# Editing a nanobody against a DUF433 protein

The target is a bacterial DUF433 domain-containing protein.

Target sequence: MNKTMNDFIVSTPKILGGRPRINNTRVSVCSIAGWYRQGYSPEEISEQYEHLTLAQIYSALAYYHANKLEIERDIHREESEYERLLNEHHTLSKCA

Starting nanobody (both chains numbered sequentially): EVQLVESGGGLVQAGGSLRLSCVASGIFASLNNAAWYRQPPGNERDWVATIVGKITKYADSVKGRFTVSRDNAKNTLYLQMNSLEPEDTATYYCWDKDDRIWGQGTLVTVSS

The predicted pose of the binder on its target:
């Protein structure tokens, strides 16, 4: 089965753990969606990234809206992993 | 497969300066969404500074003294630390938010 969706958004098993990303970059849909959820317009988001086009950003946002549960789960997981890593490191450094 | 390597740590006198580097390597590696954290001896890992796109943010304790920057051509994140205080003594870690990985850390010791 051909899983190529378009030229802009791809998933590759060993890049970002297979998470959806802008093709030829390590910029995830999750990252773009994160900006959007904070109230940034696509144009404002493009100002934050060297050489990303509006087409790439709109494609990431289109993917986000089409796959909202998946991407929002990924955003939540990112926050949870961060908290877990902090607790894990704190525990290791507490009592050698 | 992205790897982060911090460098630039060492012993410095209070009031001194250091510049830390974090080099990212791997296919399409970048540090567009990245942060510096630090872990003082025997304490929790604390947030220091973040760079996301072109937006930078700093912890209150380092604001005005530390500057985060990125050189995209070198895939390198920098932390310029000025007016160092003994309380800045810690192992400094680079965090890549997109890949969800830490570097191994670089030790900064500020003597009084």

Every structure and binding effect described here comes from computation rather than experiment.

## Gly53Asp and Arg100Leu

Q: The binder's Gly53 (CDR2) grazes target Trp35 and Gln48. Its Arg100 (CDR3) forms a salt bridge with target Asp74 and packs against Glu78 and the like-charged Arg19. What do Gly53Asp and Arg100Leu do?

A: The modelled interface deteriorates, with no reliable pose, so the starting design remains the parent sequence. Either the lost charge or crowding at 53 could be responsible.

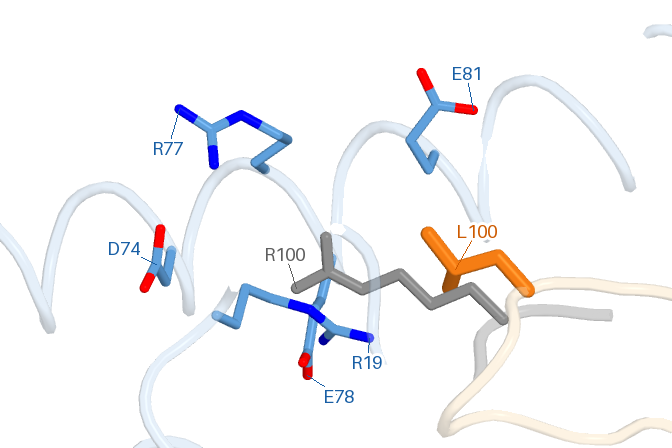
Arg100Leu near target Arg19, Asp74 and Glu78, with the old side chain gray, the new one orange and target residues blue. Throughout, dashed lines are the polar contacts of just the one model drawn; some don't hold up in repeat predictions, and the text doesn't count them.

## Phe28Trp and Val52Thr

Q: The binder's Phe28 (CDR1) rests on target Ile15, Asn24, Thr25 and Arg26, and its Val52 (CDR2) on target Trp35. How do Phe28Trp and Val52Thr fare?

A: The modelled interface improves, and both edits enter the parent sequence. The pose shifts, both positions keep their partners, and binder Asp99 now packs on target Arg26. Trp28 adds a hydrogen bond to the target's Asn24 backbone, which phenylalanine's ring cannot make. That may explain the gain, though neither edit is tested alone.

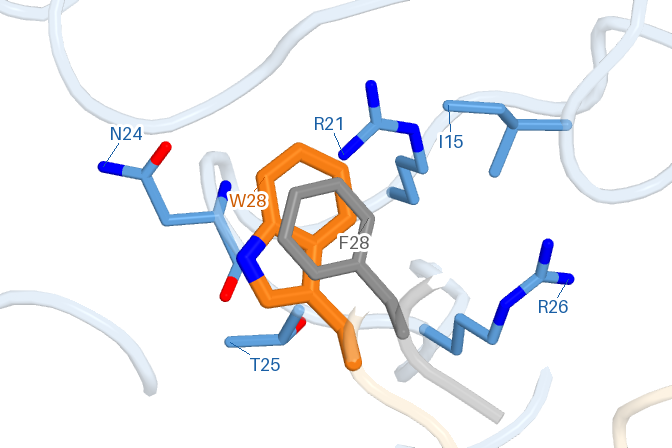
Phe28Trp beside target Ile15, Asn24, Thr25 and Arg26.

## Trp28Phe and Gly53Leu

Q: Binder Trp28 holds that target patch and hydrogen bond, while Gly53 brushes target Trp35 and Gln48. What follows from Trp28Phe with Gly53Leu?

A: The modelled interface deteriorates sharply, leaving no dependable pose. Phe28 was compatible with the starting complex, so leucine's bulk is the likelier culprit.

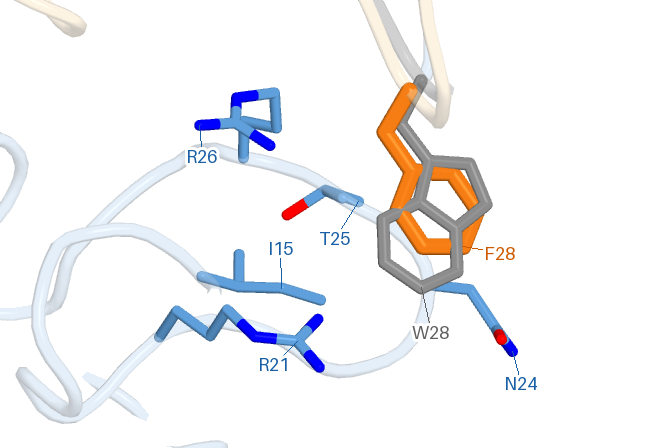
Trp28Phe beside target Ile15, Asn24 and Arg26.

## Ser30Thr

Q: The binder's Ser30 (CDR1) has no lasting target contact. Does Ser30Thr matter?

A: The modelled interface is about the same, and the edit is not kept. Thr30 just reaches target His51, while a shift in pose costs binder Asp99 its packing on target Arg26.

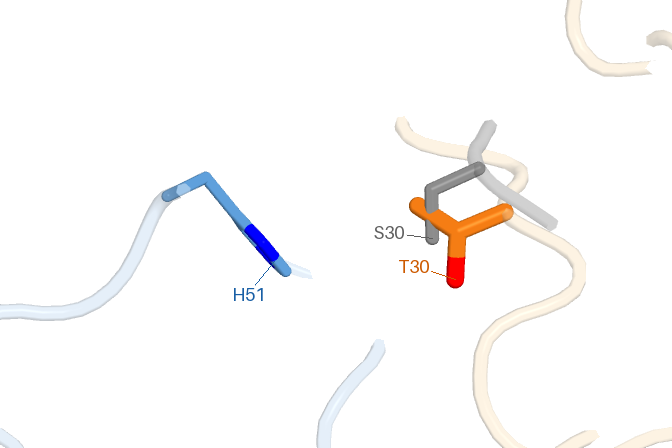
Ser30Thr near target His51.

## Ser30Thr, Trp95Phe and Lys97Ile

Q: In the parent sequence, neither Ser30 nor CDR3's Trp95 and Lys97 touch the target steadily. What happens with Ser30Thr, Trp95Phe and Lys97Ile?

A: All three are carried forward, because the modelled interface improves. Phe95 packs on target Leu86 and Ile97 on Tyr82, while Thr30 grazes His51. Since Ser30Thr alone changed little, the gain probably comes from nonpolar CDR3 side chains meeting this target helix.

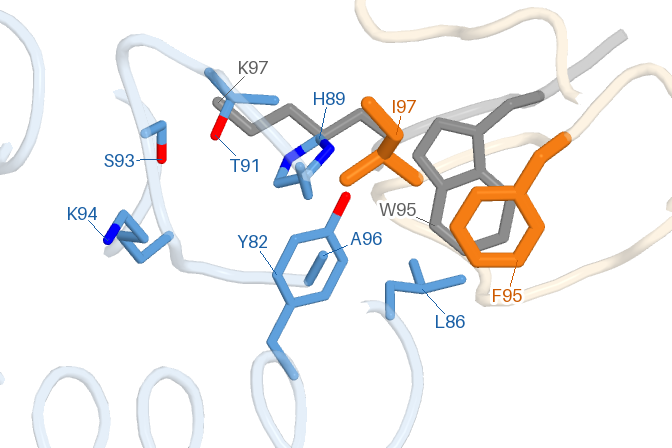
Lys97Ile and Trp95Phe near target Tyr82 and Leu86.

## Trp28Tyr, Thr30Ser and Ile97Lys

Q: Binder Trp28 packs on target Asn24 to Arg26 and bonds to the Asn24 backbone. Thr30 skims target His51, and Ile97 lies against target Tyr82. What of Trp28Tyr, Thr30Ser and Ile97Lys?

A: The modelled interface deteriorates. In a shifted pose, Tyr28 still covers the patch and hydrogen-bonds to target Asn24, but Ser30 loses contact and Lys97 merely brushes target Glu78. Binder Arg100 also nears the target's like-charged Arg77. Lost packing on Tyr82 is one plausible cause among several.

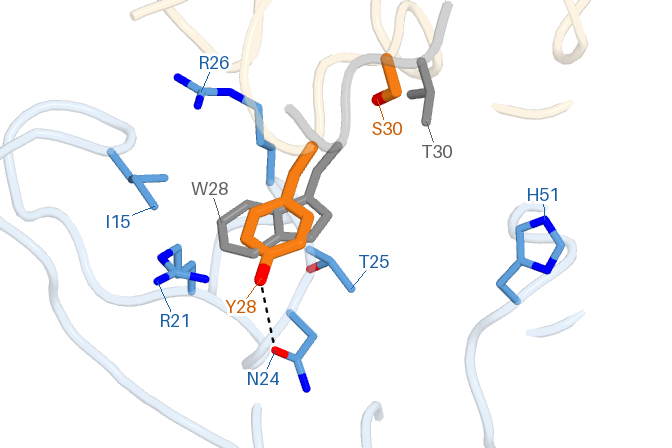
Trp28Tyr and Thr30Ser near target Asn24, Arg26 and His51.

## Trp28Asp

Q: Binder Trp28 lies across target Asn24, Thr25 and Arg26, bonded to the Asn24 backbone. What does Trp28Asp do?

A: The modelled interface deteriorates severely, and no convincing pose emerges. Although aspartate could pair with target Arg26, this patch seems to need a broad aromatic ring.

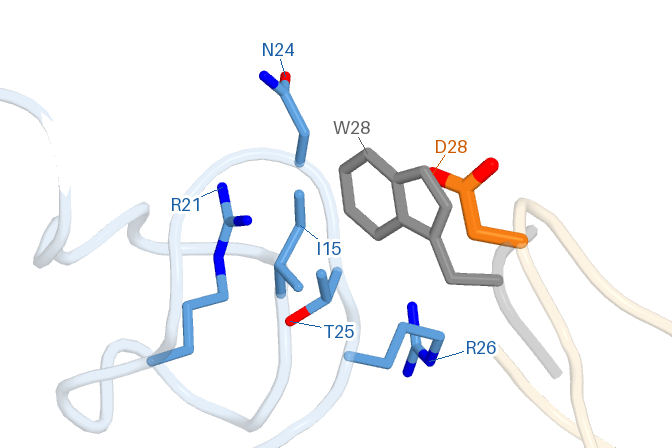
Trp28Asp beside target Asn24, Thr25 and Arg26.

## Ile55Pro

Q: The binder's Ile55 (CDR2) packs against target Trp35 and Leu92. How does Ile55Pro fare?

A: No reliable pose is found, and the modelled interface deteriorates greatly. Proline probably offers less nonpolar reach, and its rigid backbone may distort the loop.

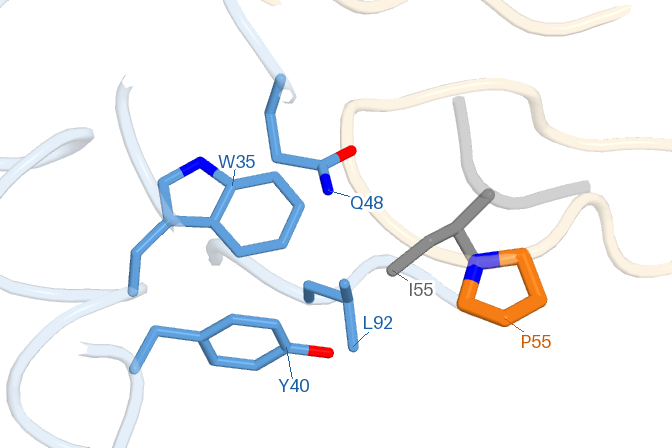
Ile55Pro, laid onto the parent sequence's pose, near target Trp35 and Leu92.

## Thr56Ile

Q: The binder's Thr56 (CDR2) makes no steady contact with the target. What does Thr56Ile change?

A: The modelled interface holds roughly level, so the parent sequence stands. Ile56 finds no partner either, which likely leaves its extra hydrophobicity unused.

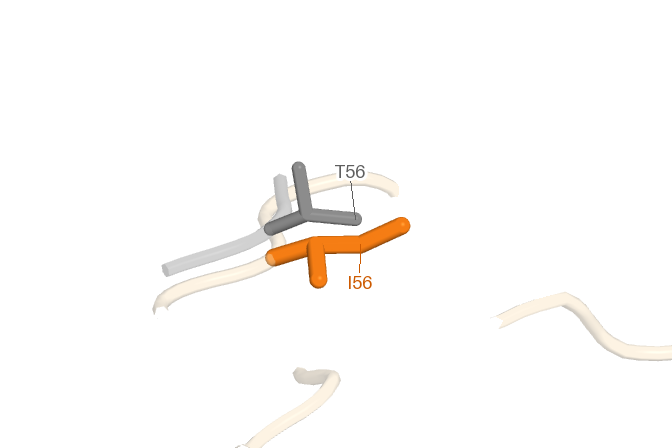
Thr56Ile, with no target residue close enough to draw.

## Gly53Thr and Lys54Arg

Q: Binder Gly53 brushes target Gln48, to which Lys54 (CDR2) hydrogen-bonds through its backbone. What comes of Gly53Thr with Lys54Arg?

A: The modelled interface deteriorates steeply, without a trustworthy pose. Arginine keeps the charge and could keep a backbone bond, so suspicion falls on losing glycine's small size or flexibility, though the edits are not separated.

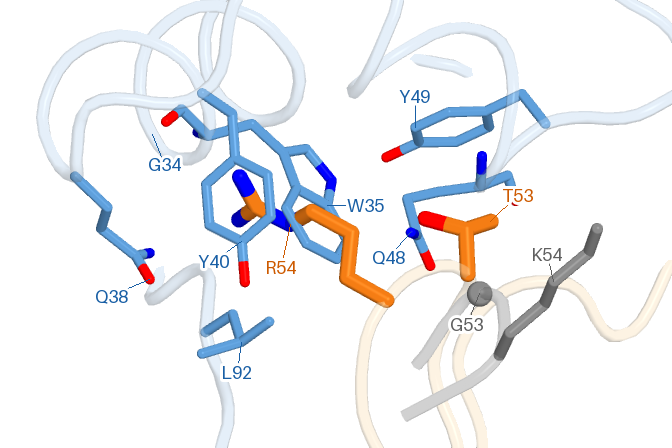
Lys54Arg and Gly53Thr, laid onto the parent sequence's pose, near target Trp35 and Gln48.

## Thr30Gln and Asp99Leu

Q: Binder Thr30 grazes target His51, and Asp99 (CDR3) packs against target Arg26 in a salt bridge. How do Thr30Gln and Asp99Leu turn out?

A: The variant has no dependable pose, and the modelled interface deteriorates sharply. Leucine cannot form the salt bridge, a likely cause, although Gln30 may contribute.

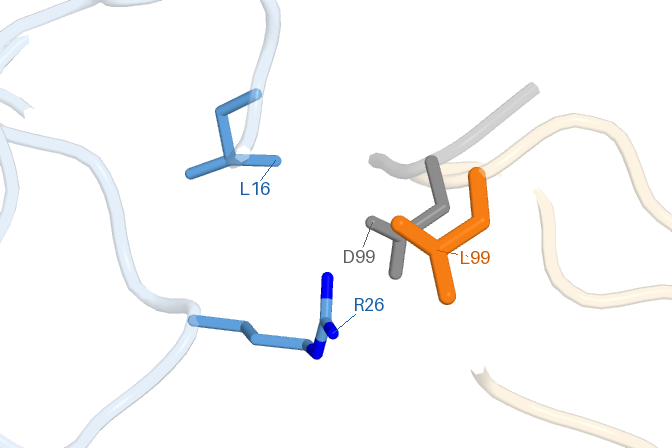
Asp99Leu near target Leu16 and Arg26.

## Asn32Asp

Q: The binder's Asn32 (CDR1) rests against target Tyr49. What is the effect of Asn32Asp?

A: The modelled interface improves, and Asp32 joins the parent sequence. It keeps the Tyr49 contact and gains a hydrogen bond to target His51, against which binder Thr30 now packs. A carboxylate of nearly the same shape is probably the better acceptor for the histidine.

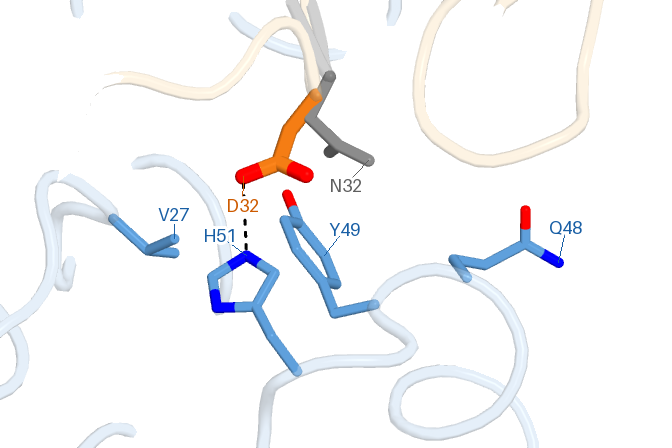
Asn32Asp beside target Tyr49 and His51.

## Arg100Lys

Q: Binder Arg100 now forms a salt bridge with target Glu78. What does Arg100Lys do?

A: This edit is kept, as the modelled interface improves. Lys100 retains the bridge and packs on target Glu81, despite lying near the like-charged Arg19. Binder Phe95 and Ile97 both gain packing on target Tyr82, suggesting that the slimmer cation lets CDR3 settle against the helix.

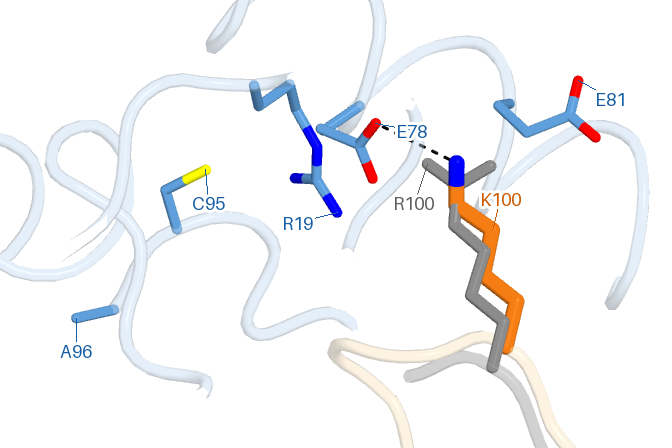
Arg100Lys among target Arg19, Glu78 and Glu81.

## Asp99Arg

Q: Binder Asp99 packs and pairs with target Arg26. What follows from Asp99Arg?

A: The modelled interface deteriorates drastically, with no credible pose. Reversing the charge presumably turns attraction to Arg26 into repulsion.

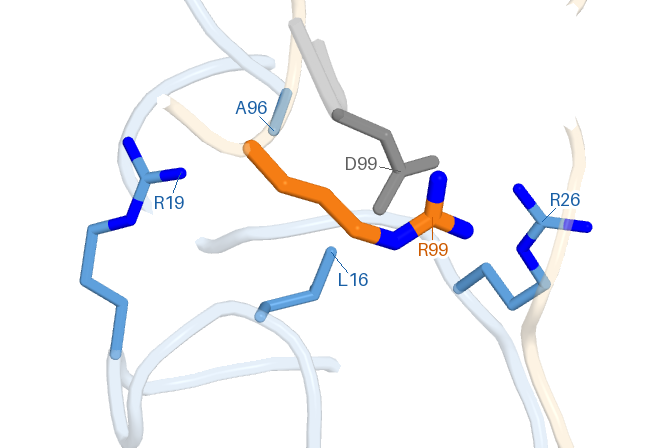
Asp99Arg near target Leu16, Arg19 and Arg26.

## Tyr58Gln

Q: The binder's Tyr58 (CDR2) has no persistent target contact. How does Tyr58Gln fare?

A: Little changes in the modelled interface, and the parent sequence keeps tyrosine. Gln58 likewise stays clear of the target.

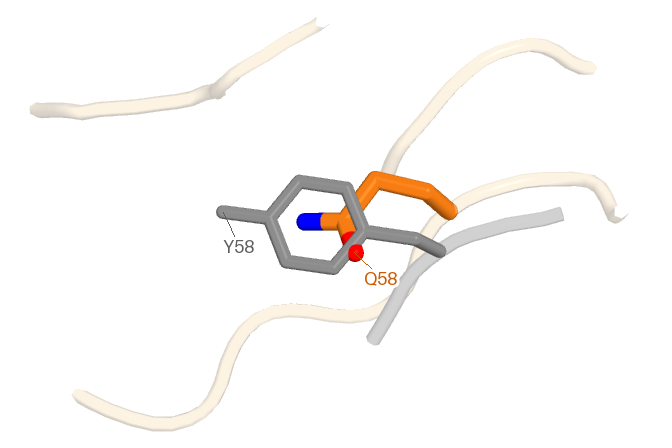
Tyr58Gln, with no target residue near enough to show.

## Thr50Trp, Asp98Leu and Asp99Ser

Q: Binder Thr50 (CDR2) lacks steady contacts, the backbone of Asp98 (CDR3) bonds to target Arg19, and Asp99 pairs with target Arg26. What happens with Thr50Trp, Asp98Leu and Asp99Ser?

A: The modelled interface deteriorates heavily, and no reliable pose remains. Losing the Arg26 salt bridge could suffice, but the bulky Trp50 and the Leu98 may share the blame.

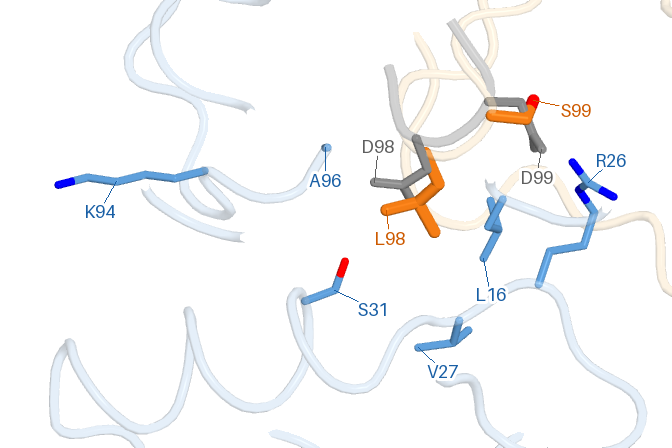
Asp98Leu and Asp99Ser near target Leu16, Arg26 and Ser31.

## Ala29Ser and Asp98Pro

Q: Binder Ala29 (CDR1) skims target Arg26, and Asp98 bonds to target Arg19 through its backbone. What do Ala29Ser and Asp98Pro do?

A: The modelled interface is essentially unchanged, and neither edit is adopted. Ser29 still skims Arg26, while Pro98 keeps the backbone bond and packs on target Ala96. Binder Ile55 gains contact with target Tyr40 and Leu92. The acid at 98 therefore seems dispensable.

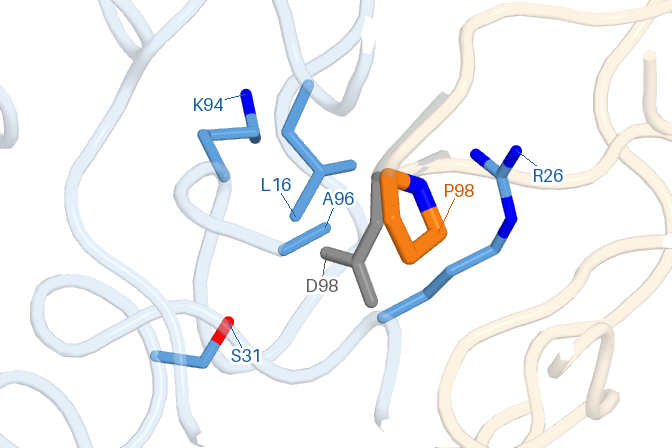
Asp98Pro near target Arg26, Ser31 and Ala96.

## Ile27Gln, Gly53Ile and Lys54Ser

Q: The backbone of binder Ile27 (CDR1) bonds to target Arg26. Gly53 brushes target Trp35 and Gln48, and Lys54 bonds to Gln48 and the Glu47 backbone. What comes of Ile27Gln, Gly53Ile and Lys54Ser?

A: With no convincing pose, the modelled interface deteriorates severely. Crowding at 53 would fit the earlier variants, but Ser54 may also fall short of Glu47, and the role of Gln27 is unresolved.

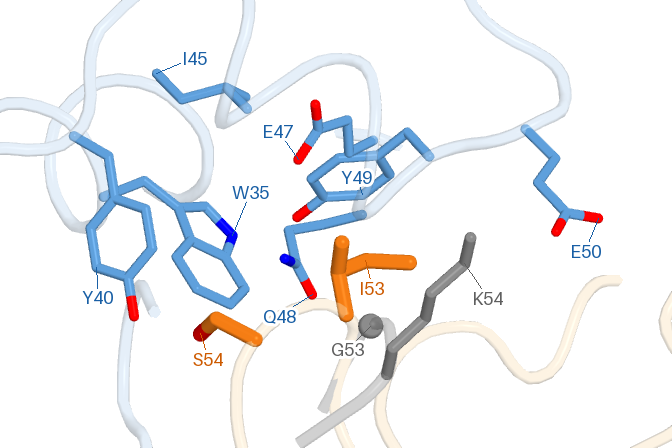
Gly53Ile and Lys54Ser, laid onto the parent sequence's pose, near target Trp35, Glu47 and Gln48.

## Thr52Met and Asp99Gln

Q: Binder Thr52 packs on target Trp35, and Asp99 forms its salt bridge with target Arg26. How do Thr52Met and Asp99Gln fare?

A: The modelled interface deteriorates greatly. Met52 adds target Leu92, and Gln99 packs on Leu16 and hydrogen-bonds to Arg26. However, the pose shifts, separating binder Thr30 from target His51, and binder Tyr37 and Ile97 from target Tyr82. A neutral hydrogen bond may be a poor substitute for the salt bridge, or methionine may displace the binder.

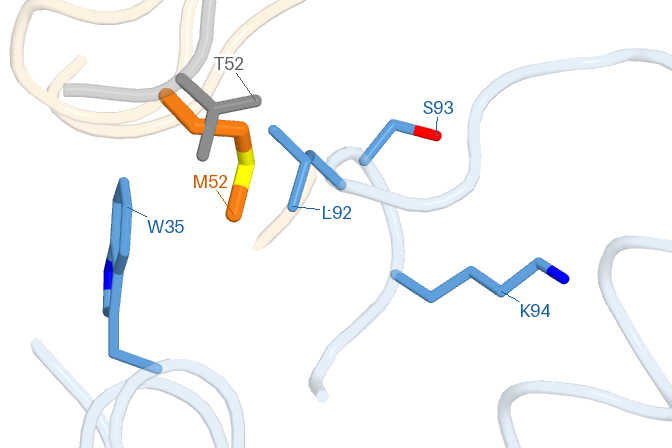
Thr52Met near target Trp35 and Leu92.

## What the target wants from a binder

The best design carries Phe28Trp, Ser30Thr, Asn32Asp, Val52Thr, Trp95Phe, Lys97Ile and Arg100Lys. Its modelled interface is confidently placed and improves greatly on the start.

Final sequence: EVQLVESGGGLVQAGGSLRLSCVASGIWATLDNAAWYRQPPGNERDWVATITGKITKYADSVKGRFTVSRDNAKNTLYLQMNSLEPEDTATYYCFDIDDKIWGQGTLVTVSS

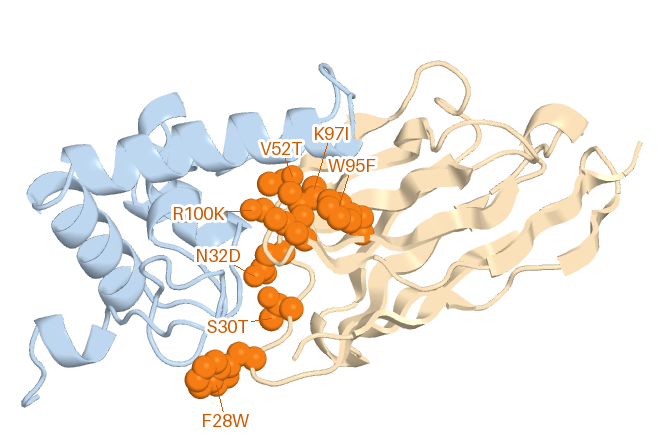
The final complex, with the target pale blue, the binder pale orange and side chains that differ from the start as orange spheres.

In CDR1, the predictions favor a large aromatic at 28, tryptophan in the best design, against target Ile15 and Asn24 to Arg26. They also favor aspartate at 32, beside target Tyr49 and His51.

In CDR2, they favor a compact residue at 52 and isoleucine at 55 on target Trp35, with Gly53 and Lys54 retained by target Gln48.

In CDR3, they favor nonpolar side chains at 95 and 97 on target Tyr82, aspartate at 99 for target Arg26, and lysine at 100 for target Glu78. Position 98 appears to work through its backbone, and the edits at 56 and 58, away from the target, make little difference.

The predictions argue against aspartate at 28, proline at 55 and arginine at 99. Every variant that replaces Gly53 or Asp99 fares worse, although Gly53 is never changed alone.